# Reworking a minibinder against a Nitrospirota multidrug transporter

The starting design is a 76-residue minibinder aimed at a multidrug transporter from Nitrospirota. The target sequence may represent just one domain of that protein.

Target: MPKNLVILIREDPTHTHRASEAMRIALGLSTGPNPIKIVLLENARQLISEEAYDLPDGEILEKYLPVIKNLEIPIIVPIGSGKTFSFDQEFSIQESTPSQIASLVSQADRVLTF

Starting design: SLLKFLFPGKLTKEEVKRRVYQFFGIIAWIESDDPIKVPDLSDDDQVDDLMDLAIKVYGKDYLDKLADKIYKILNQ

Co-folded model of the target and the binder:
């Protein structure tokens, strides 16, 4: 049976390579049988901003992010995130409440955090 | 191909092995009957635990041969 996967990213991509590693892993898992969703919290939301390629890992992200957009991998962010970050609207973005995010995470078959 | 996305740039042989072990550890964890709690891959010790799981499930010889094959393809 396919498993519903959630990849939850909260690490700050200006201070670590973990957030870009998370995108690489999400992309790799997307080629398999398990549906995936990406949840971006806190400063990890910069990964889908219009300035994502200015991040330290920008060159690497240029390889991953266009594919994530084209595959329409769902990206969940907290309500109000669009006021804080200038998101690239080519991503499949869904703003969700804290309770909706908690429900999504609790109902997932597998959750992987970064 | 998928190799370009998973292995961008110039990687050493050891860096290719680490990515193979890590990814297969995640796959092994997804498929496990008694999955560990939510792994935190910002924690190097938990990444190591996943790589150990990959070795347990798939065998070090298999993973090393796969990593060698990927490395050779990337350096052609």
């Amino acid at each position: 049976m396919p498993k519903n996967l959630v990849i939850l990213i909260r690490e700050d991509p200006t201070h670590t390579h973990r957030a870009s590693e998370a995108m690489r892993i999400a992309l790799g898992l997307s080629t398999g049988p398990n549906p995936i969703k990406i949840v971006l919290l806190e400063n990890a939301r910069q990964l889908i901003s219009e300035e994502a390629y200015d991040l330290p890992d920008g060159e690497i992200l240029e390889k991953y992010l266009p594919v994530i957009k084209n595959l329409e991998i769902p990206i969940i962010v907290p309500i109000g995130s669009g006021k804080t970050f200038s998101f690239d609207q080519e991503f499949s973005i869904q703003e969700s409440t804290p309770s909706q995010i908690a429900s999504l995470v609790s109902q997932a078959d597998r959750v992987l955090t970064f | 191909s998928l190799l370009k996305f998973l292995f961008p740039g110039k990687l050493t042989k050891e860096e290719v092995k680490r990515r193979v072990y890590q990814f297969f550890g995640i796959i092994a964890w997804i498929e496990s009957d008694d999955p560990i709690k939510v792994p935190d891959l910002s924690d190097d010790d938990q990444v190591d635990d996943l790589m150990d799981l990959a070795i347990k499930v798939y065998g070090k010889d298999y993973l090393d041969k796969l990593a060698d094959k990927i490395y050779k393809i990337l350096n052609q």

All structures and outcomes here come from computation, and none is measured experimentally.

The binder's first helix and the following loop rest L2, F5 and P8 against target helices. Its second helix lays F23, I26, W29 and I30 across a largely nonpolar patch that includes target I25, L29 and L112. Binder residues 38 to 41 run alongside a target strand, making backbone hydrogen bonds with target T113. Nearby, binder D40 and D44 form salt bridges with target R10 and R18, respectively.

Each round makes substitutions in the best design so far. Target residues are always identified as such, and all others belong to the binder.

## Round 1: V38L+S42E

Predicted engagement of the target by the V38L+S42E variant wanes sharply. Originally, strand residue V38 rests on target V111, and loop residue S42 hydrogen-bonds to target E11. The variant cannot be placed reliably, so its contacts are unknown. Repulsion between E42 and target E11 is plausible, but this round cannot separate the substitutions. The starting design stays.

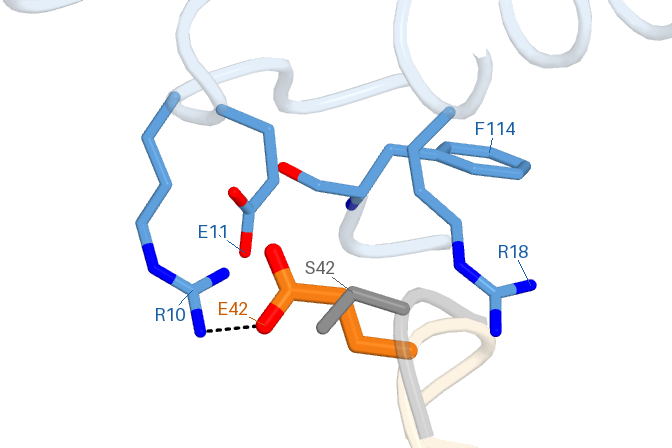
S42E is shown with target R10, E11, R18 and F114, with the old side chain gray, the new one orange and target residues blue. Each close-up shows one of several predicted models, with close polar atoms joined by dashes; the text follows the consensus of the predictions, so the two can differ.

## Round 2: R19L+I30V

R19L+I30V is predicted to weaken binding. In the second helix, R19 lies against target R24, which L19 only grazes. V30 keeps the contact with target L5 and the backbone hydrogen bond to target R110, but loses I30's packing against target L29 and R110. Either shorter side chain could be responsible, and neither is kept.

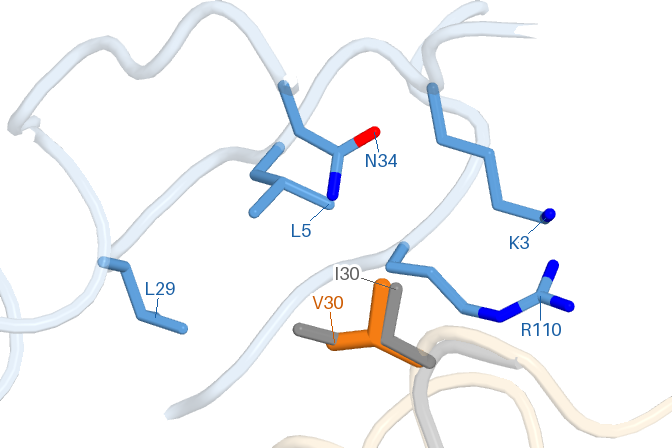
I30V is shown with target K3, L5, L29, N34 and R110.

## Round 3: F5P

Modelled affinity after F5P is about unchanged. In the first helix, F5 touches target L27 and V67. Proline retains only the former, while binder L6 gains contact with target G28. Tolerance of a residue so poorly suited to helices suggests that little depends on this spot. F5 stays.

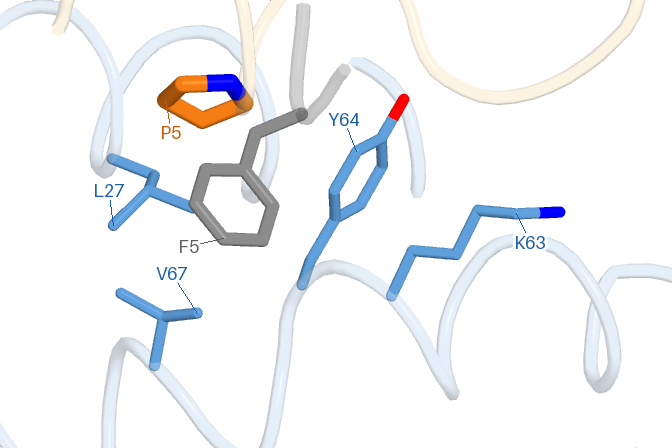
F5P is shown with target L27, K63, Y64 and V67.

## Round 4: S32P

The computation places S32P far below the best design so far. This loop position keeps its backbone hydrogen bond to target R110, and binder I30, E31 and D33 gain polar contacts with target K3. However, W29 loses its packing against target V111. Proline restricts backbone geometry and may bend the loop in a way that disturbs the preceding helix. It is dropped.

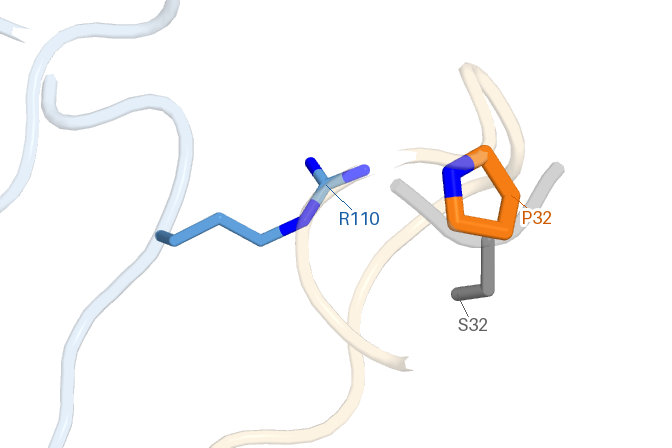
S32P is shown with target R110.

## Round 5: P8K

In the prediction, P8K looks like neither a better nor a worse binder than the best design so far. Loop residue P8 leans on target K63 and Y64, whereas lysine touches only the former. Binder L6 again picks up target G28, perhaps offsetting the loss. P8 remains.

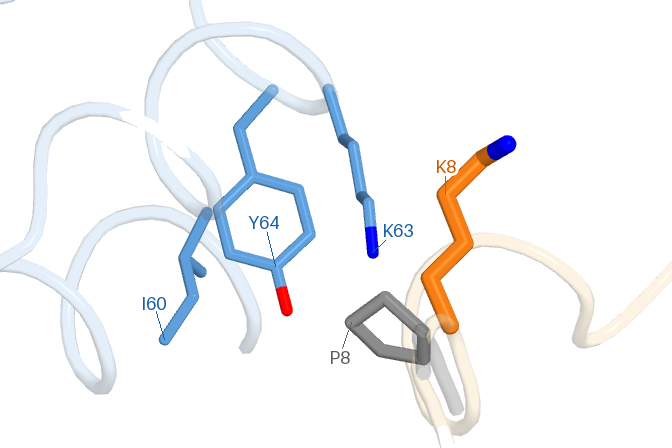
P8K is shown with target I60, K63 and Y64.

## Round 6: V38L

Per the model, V38L probably leaves recognition of the target intact. Leucine sits against target V111 just as valine does, so this strand position seems to accept either aliphatic side chain. That points to S42E, alone or in combination, as the likely problem in round 1. V38 is retained.

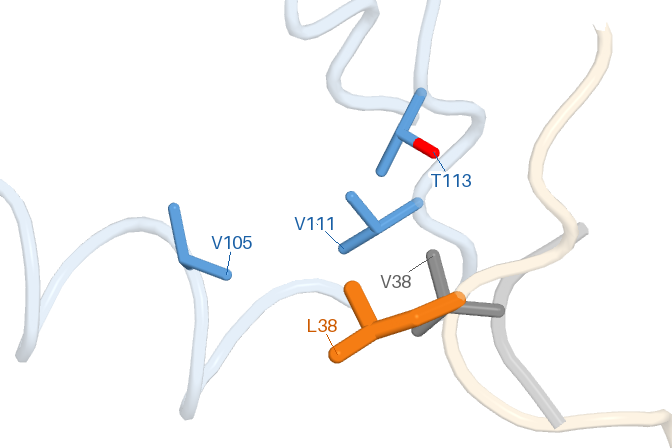
V38L is shown with target V105, V111 and T113.

## Round 7: R19E

With R19E, computed engagement of the target wanes. Glutamate replaces a like-charge pairing with target R24 by a salt bridge, but it also sits near the negative target E21. Binder Q22 loses its hydrogen bond to target R24, although F5 and P8 gain packing. Reversing a charge beside a mixed-charge surface may simply trade one repulsion for another. R19 stays.

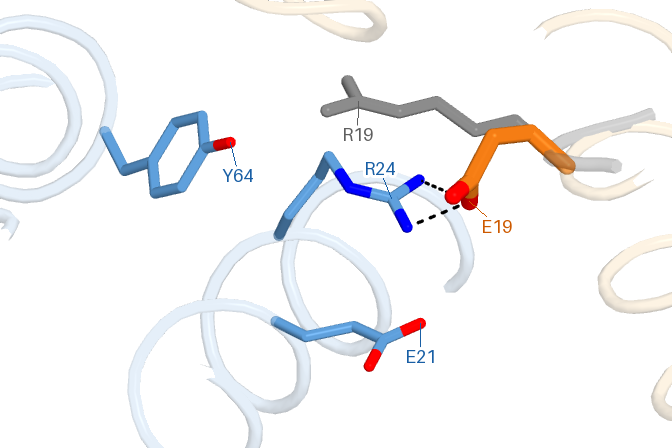
R19E is shown with target E21, R24 and Y64.

## Round 8: L2G

L2G is expected to leave binding much as it is. Near the start of the first helix, L2 rests on target T31, while glycine only brushes target G28 and T31. Removing the side chain at no clear cost suggests that its packing contributes little. The substitution is not adopted.

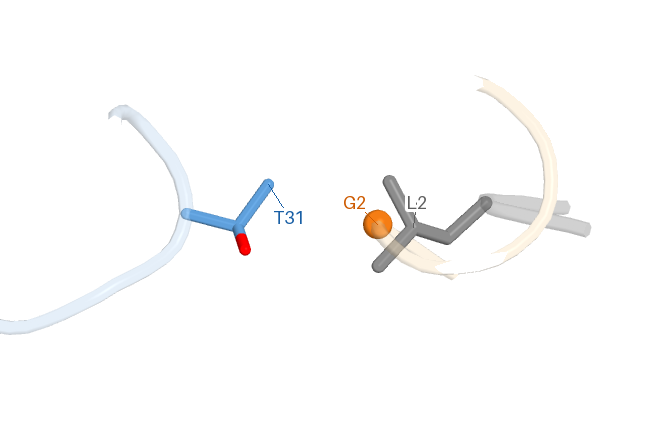
L2G is shown with target T31.

## Round 9: T12S+I36V

Predicted affinity improves after T12S+I36V. Both substitutions trim a loop side chain, and neither position touches the target steadily before or after. Elsewhere, binder R18 gains a salt bridge with target E21 while approaching the like-charged target R24, and W29 gains a backbone hydrogen bond to target R110. The effect may be indirect, but the contacts do not reveal how it arises or which substitution matters. Both are carried forward.

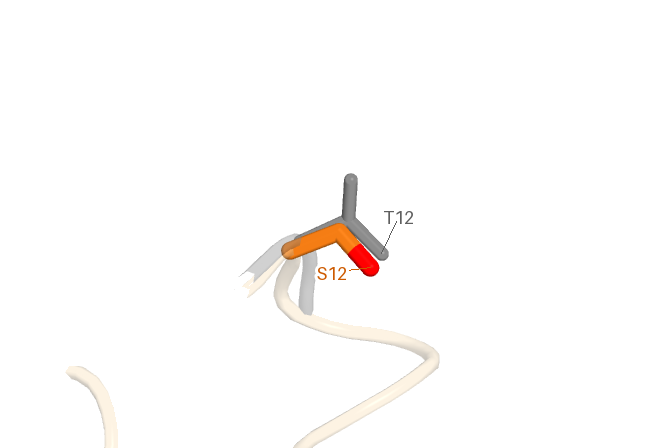
T12S is shown with no target residue close enough to draw.

## Round 10: D40T+D44L

D40T+D44L ranks far below the best design so far in the computation. Strand residue D40 and third-helix residue D44 give up their salt bridges with target R10 and R18. T40 merely skims target V111 and T113, and L44 finds no lasting partner. Binder V38 and P39 also lose packing, and P39 loses its backbone pairing with target T113. One or both acids may therefore help hold the strand in place, and both stay.

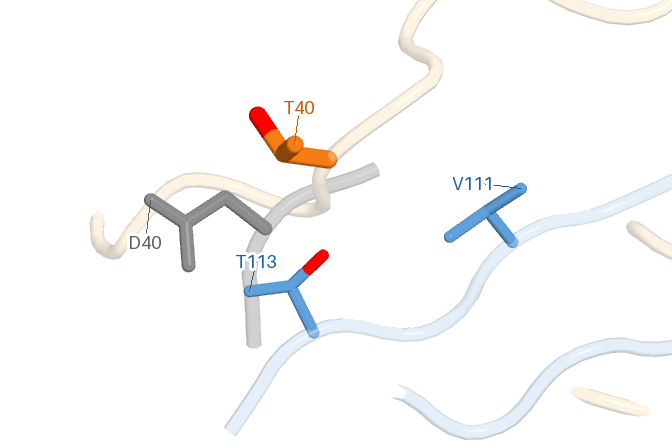
D40T is shown with target V111 and T113, with the old binder laid onto the new pose.

## Round 11: R18W+P35Y

As modelled, R18W+P35Y looks like a worse binder than the best design so far. In the second helix, binder R18 trades its salt bridge with target E21 for a glancing tryptophan contact with target R24. In the loop, P35 lies against target R110, whereas tyrosine hardly engages target D109 or R110. W29 also loses its backbone hydrogen bond. Neither aromatic ring seems to find a snug site, and the pair is discarded.

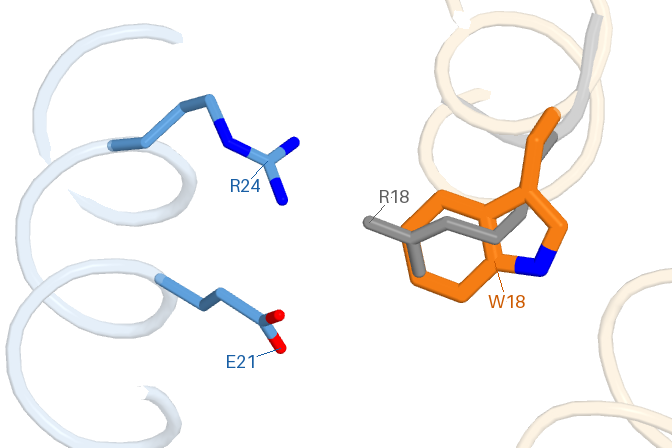
R18W is shown with target E21 and R24.

## Round 12: Q22P

According to the model, Q22P probably impairs recognition. Q22 hydrogen-bonds to target R24, while proline makes no stable contact, and binder R18 loses its charge interactions with target E21 and R24. Proline lacks the backbone NH that a helix needs, so distortion of the second helix may add to the loss. Q22 is kept.

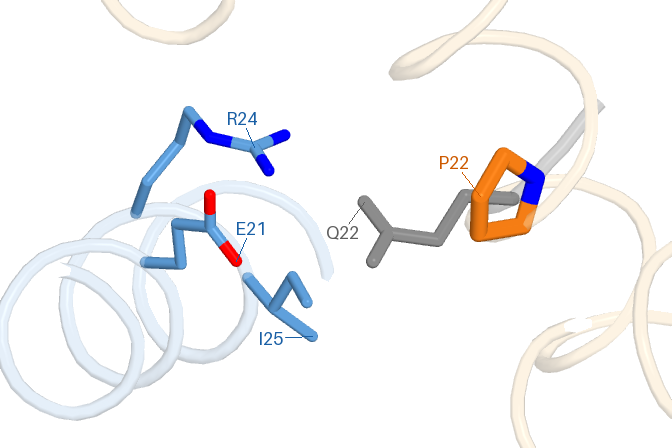
Q22P is shown with target E21, R24 and I25.

## Round 13: F23V

Predicted engagement falls steeply with F23V. From the second helix, the F23 ring covers target G28 and L29, where glycine's lack of a side chain leaves room for a bulky partner. Valine makes no persistent contact, probably because it is too short to fill that space. With no other contact changing, the ring itself seems important, and it stays.

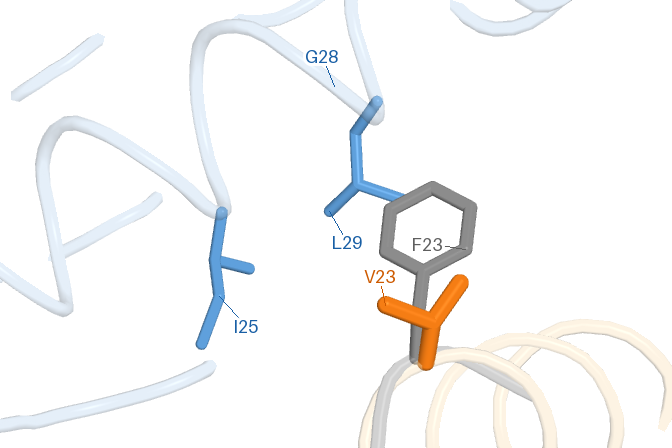
F23V is shown with target I25, G28 and L29.

## Round 14: R19Q

The computed effect of R19Q is to weaken binding. Glutamine still lies against target R24 and removes the like-charge pairing, but binder R18 loses its interactions with target E21 and R24. Every variant replacing R19 has fared worse, so this arginine may help position its neighbors despite the apparent repulsion. It remains.

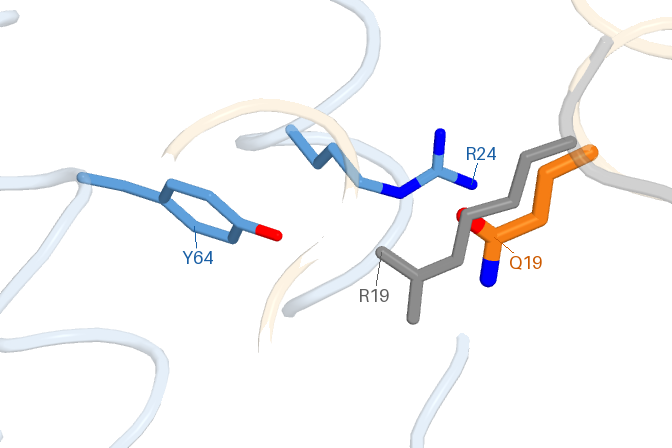
R19Q is shown with target R24 and Y64.

## Round 15: P8S

Expected affinity after P8S is essentially unchanged. Serine has only faint contact with proline's partners, target K63 and Y64. Meanwhile, binder L2 and L6 settle against target G28, and F5 against target T31. As with P8K, the first helix may adjust enough to compensate. Serine is not carried forward.

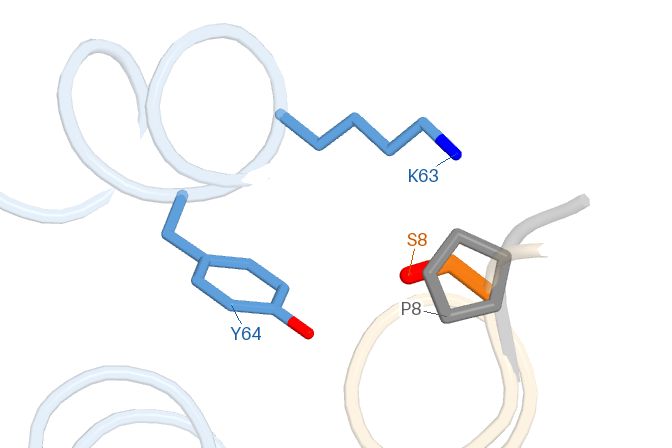
P8S is shown with target K63 and Y64.

## Round 16: L2Y+F5L

The computation puts L2Y+F5L about level with the best design so far. Tyrosine keeps the contact with target T31. Leucine at position 5 retains target V67 and exchanges target L27 for target K63, while L6 gains target G28. Binder R18 loses its salt bridge, which suggests that this bridge alone does not decide outcomes. Neither substitution is adopted.

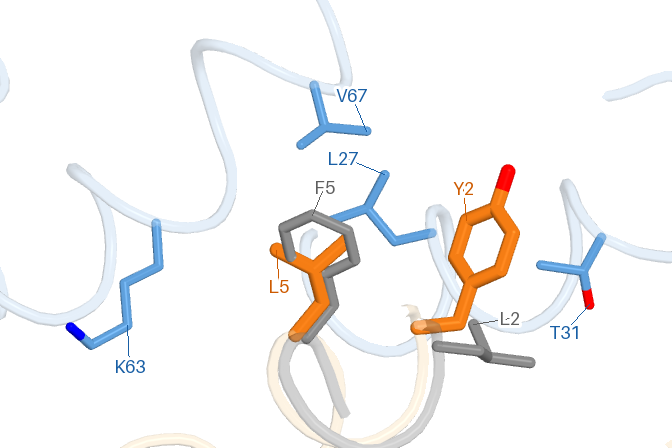
L2Y+F5L is shown with target L27, T31, K63 and V67.

## Round 17: Q22Y+W29Q

In the model, Q22Y+W29Q looks like a far worse binder than the best design so far. Beforehand, Q22 hydrogen-bonds to target R24, and W29 spreads across target R110, V111 and L112. No dependable bound arrangement emerges afterward. Losing tryptophan's broad surface is a plausible cause, but the bulky tyrosine could also contribute. Both substitutions are dropped.

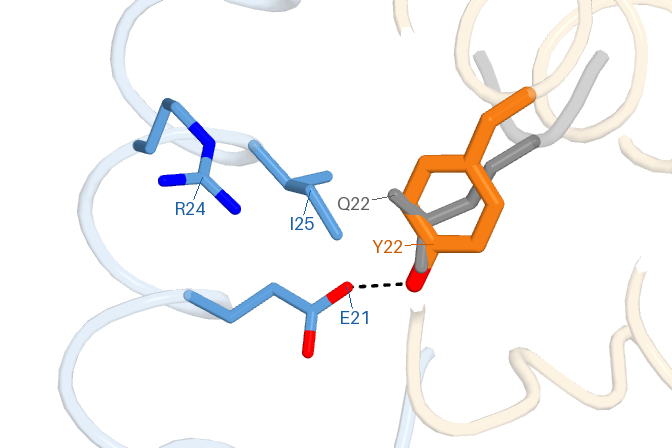
Q22Y is shown with target E21, R24 and I25.

## Round 18: P39F

Per the model, P39F probably enhances recognition. In the strand, P39 touches target L112 and pairs with the backbone of target T113. F39 gives up that packing but pairs with the backbones of both target V111 and T113. Phenylalanine has the backbone NH that proline lacks, so the gain may owe more to strand pairing than to the ring.

Elsewhere, backbone hydrogen bonds to target K3 and Y64 appear, while I30 and P35 each lose an interaction with target R110 and S42 loses packing against target E11. P39F is carried forward.

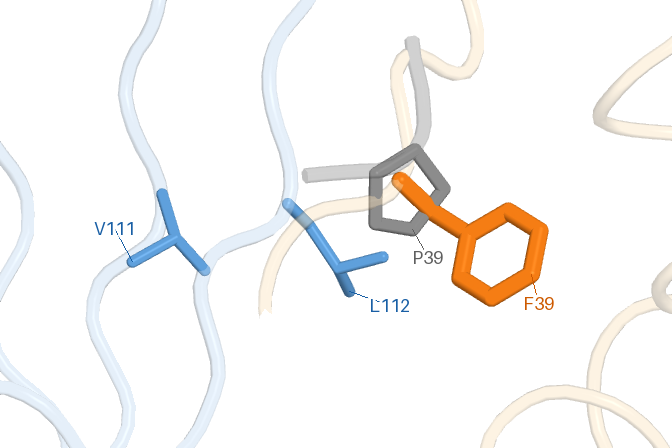
P39F is shown with target V111 and L112.

## Round 19: K37R

Predicted engagement persists about unchanged with K37R. Either loop residue pairs with the backbone of target V111. Arginine adds hydrogen bonds to the backbone of target S106 and A108, and binder S42 gains a backbone hydrogen bond to target R18. These may do little more than replace bonds to water. K37 stays.

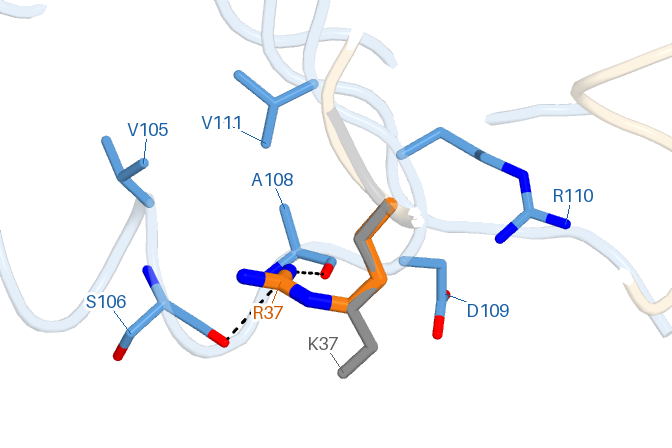
K37R is shown with target V105, S106, A108, D109, R110 and V111.

## The final design: T12S+I36V+P39F

The best design overall carries T12S+I36V+P39F. It is predicted to bind far better than the starting design, and its interface is modelled with confidence.

Final design: SLLKFLFPGKLSKEEVKRRVYQFFGIIAWIESDDPVKVFDLSDDDQVDDLMDLAIKVYGKDYLDKLADKIYKILNQ

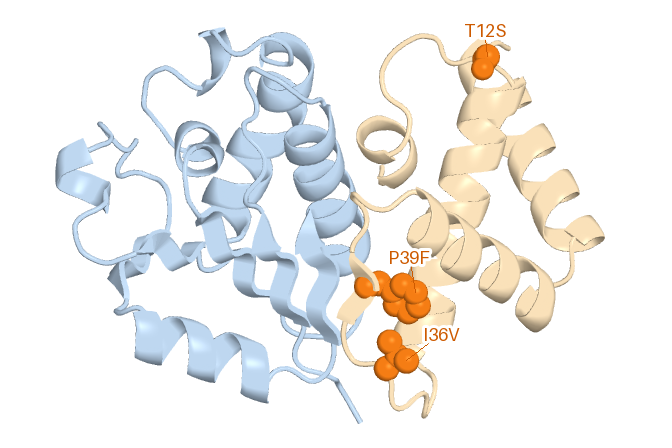
The final complex is shown with the target pale blue, the binder pale orange and the side chains that differ from the start as orange spheres.

## What this target wants from a binder

The predictions favor a helix with large hydrophobic side chains over target I25, G28, L29 and L112. The clearest case is F23, where valine is a poor replacement. W29 and I30 also look worth keeping, though their evidence comes from paired substitutions, and I26 sits in the same patch untested.

They also favor a strand that pairs with target V111 and T113, with valine or leucine at position 38 and a backbone hydrogen-bond donor, here phenylalanine, at 39. Around it, the preferred designs keep acids at 40 and 44 and a small polar residue at 42. Facing target E21 and R24, they keep arginines at 18 and 19 and glutamine at 22. S12 and V36 help as a pair without steady contact, while positions 2, 5 and 8 tolerate varied side chains and 37 accepts lysine or arginine.

The predictions argue against proline at 22 or 32, against combining bulky aromatics at 18 and 35, and probably against an acid at 42 beside target E11. They also discourage replacing R19 merely because it sits near another positive charge.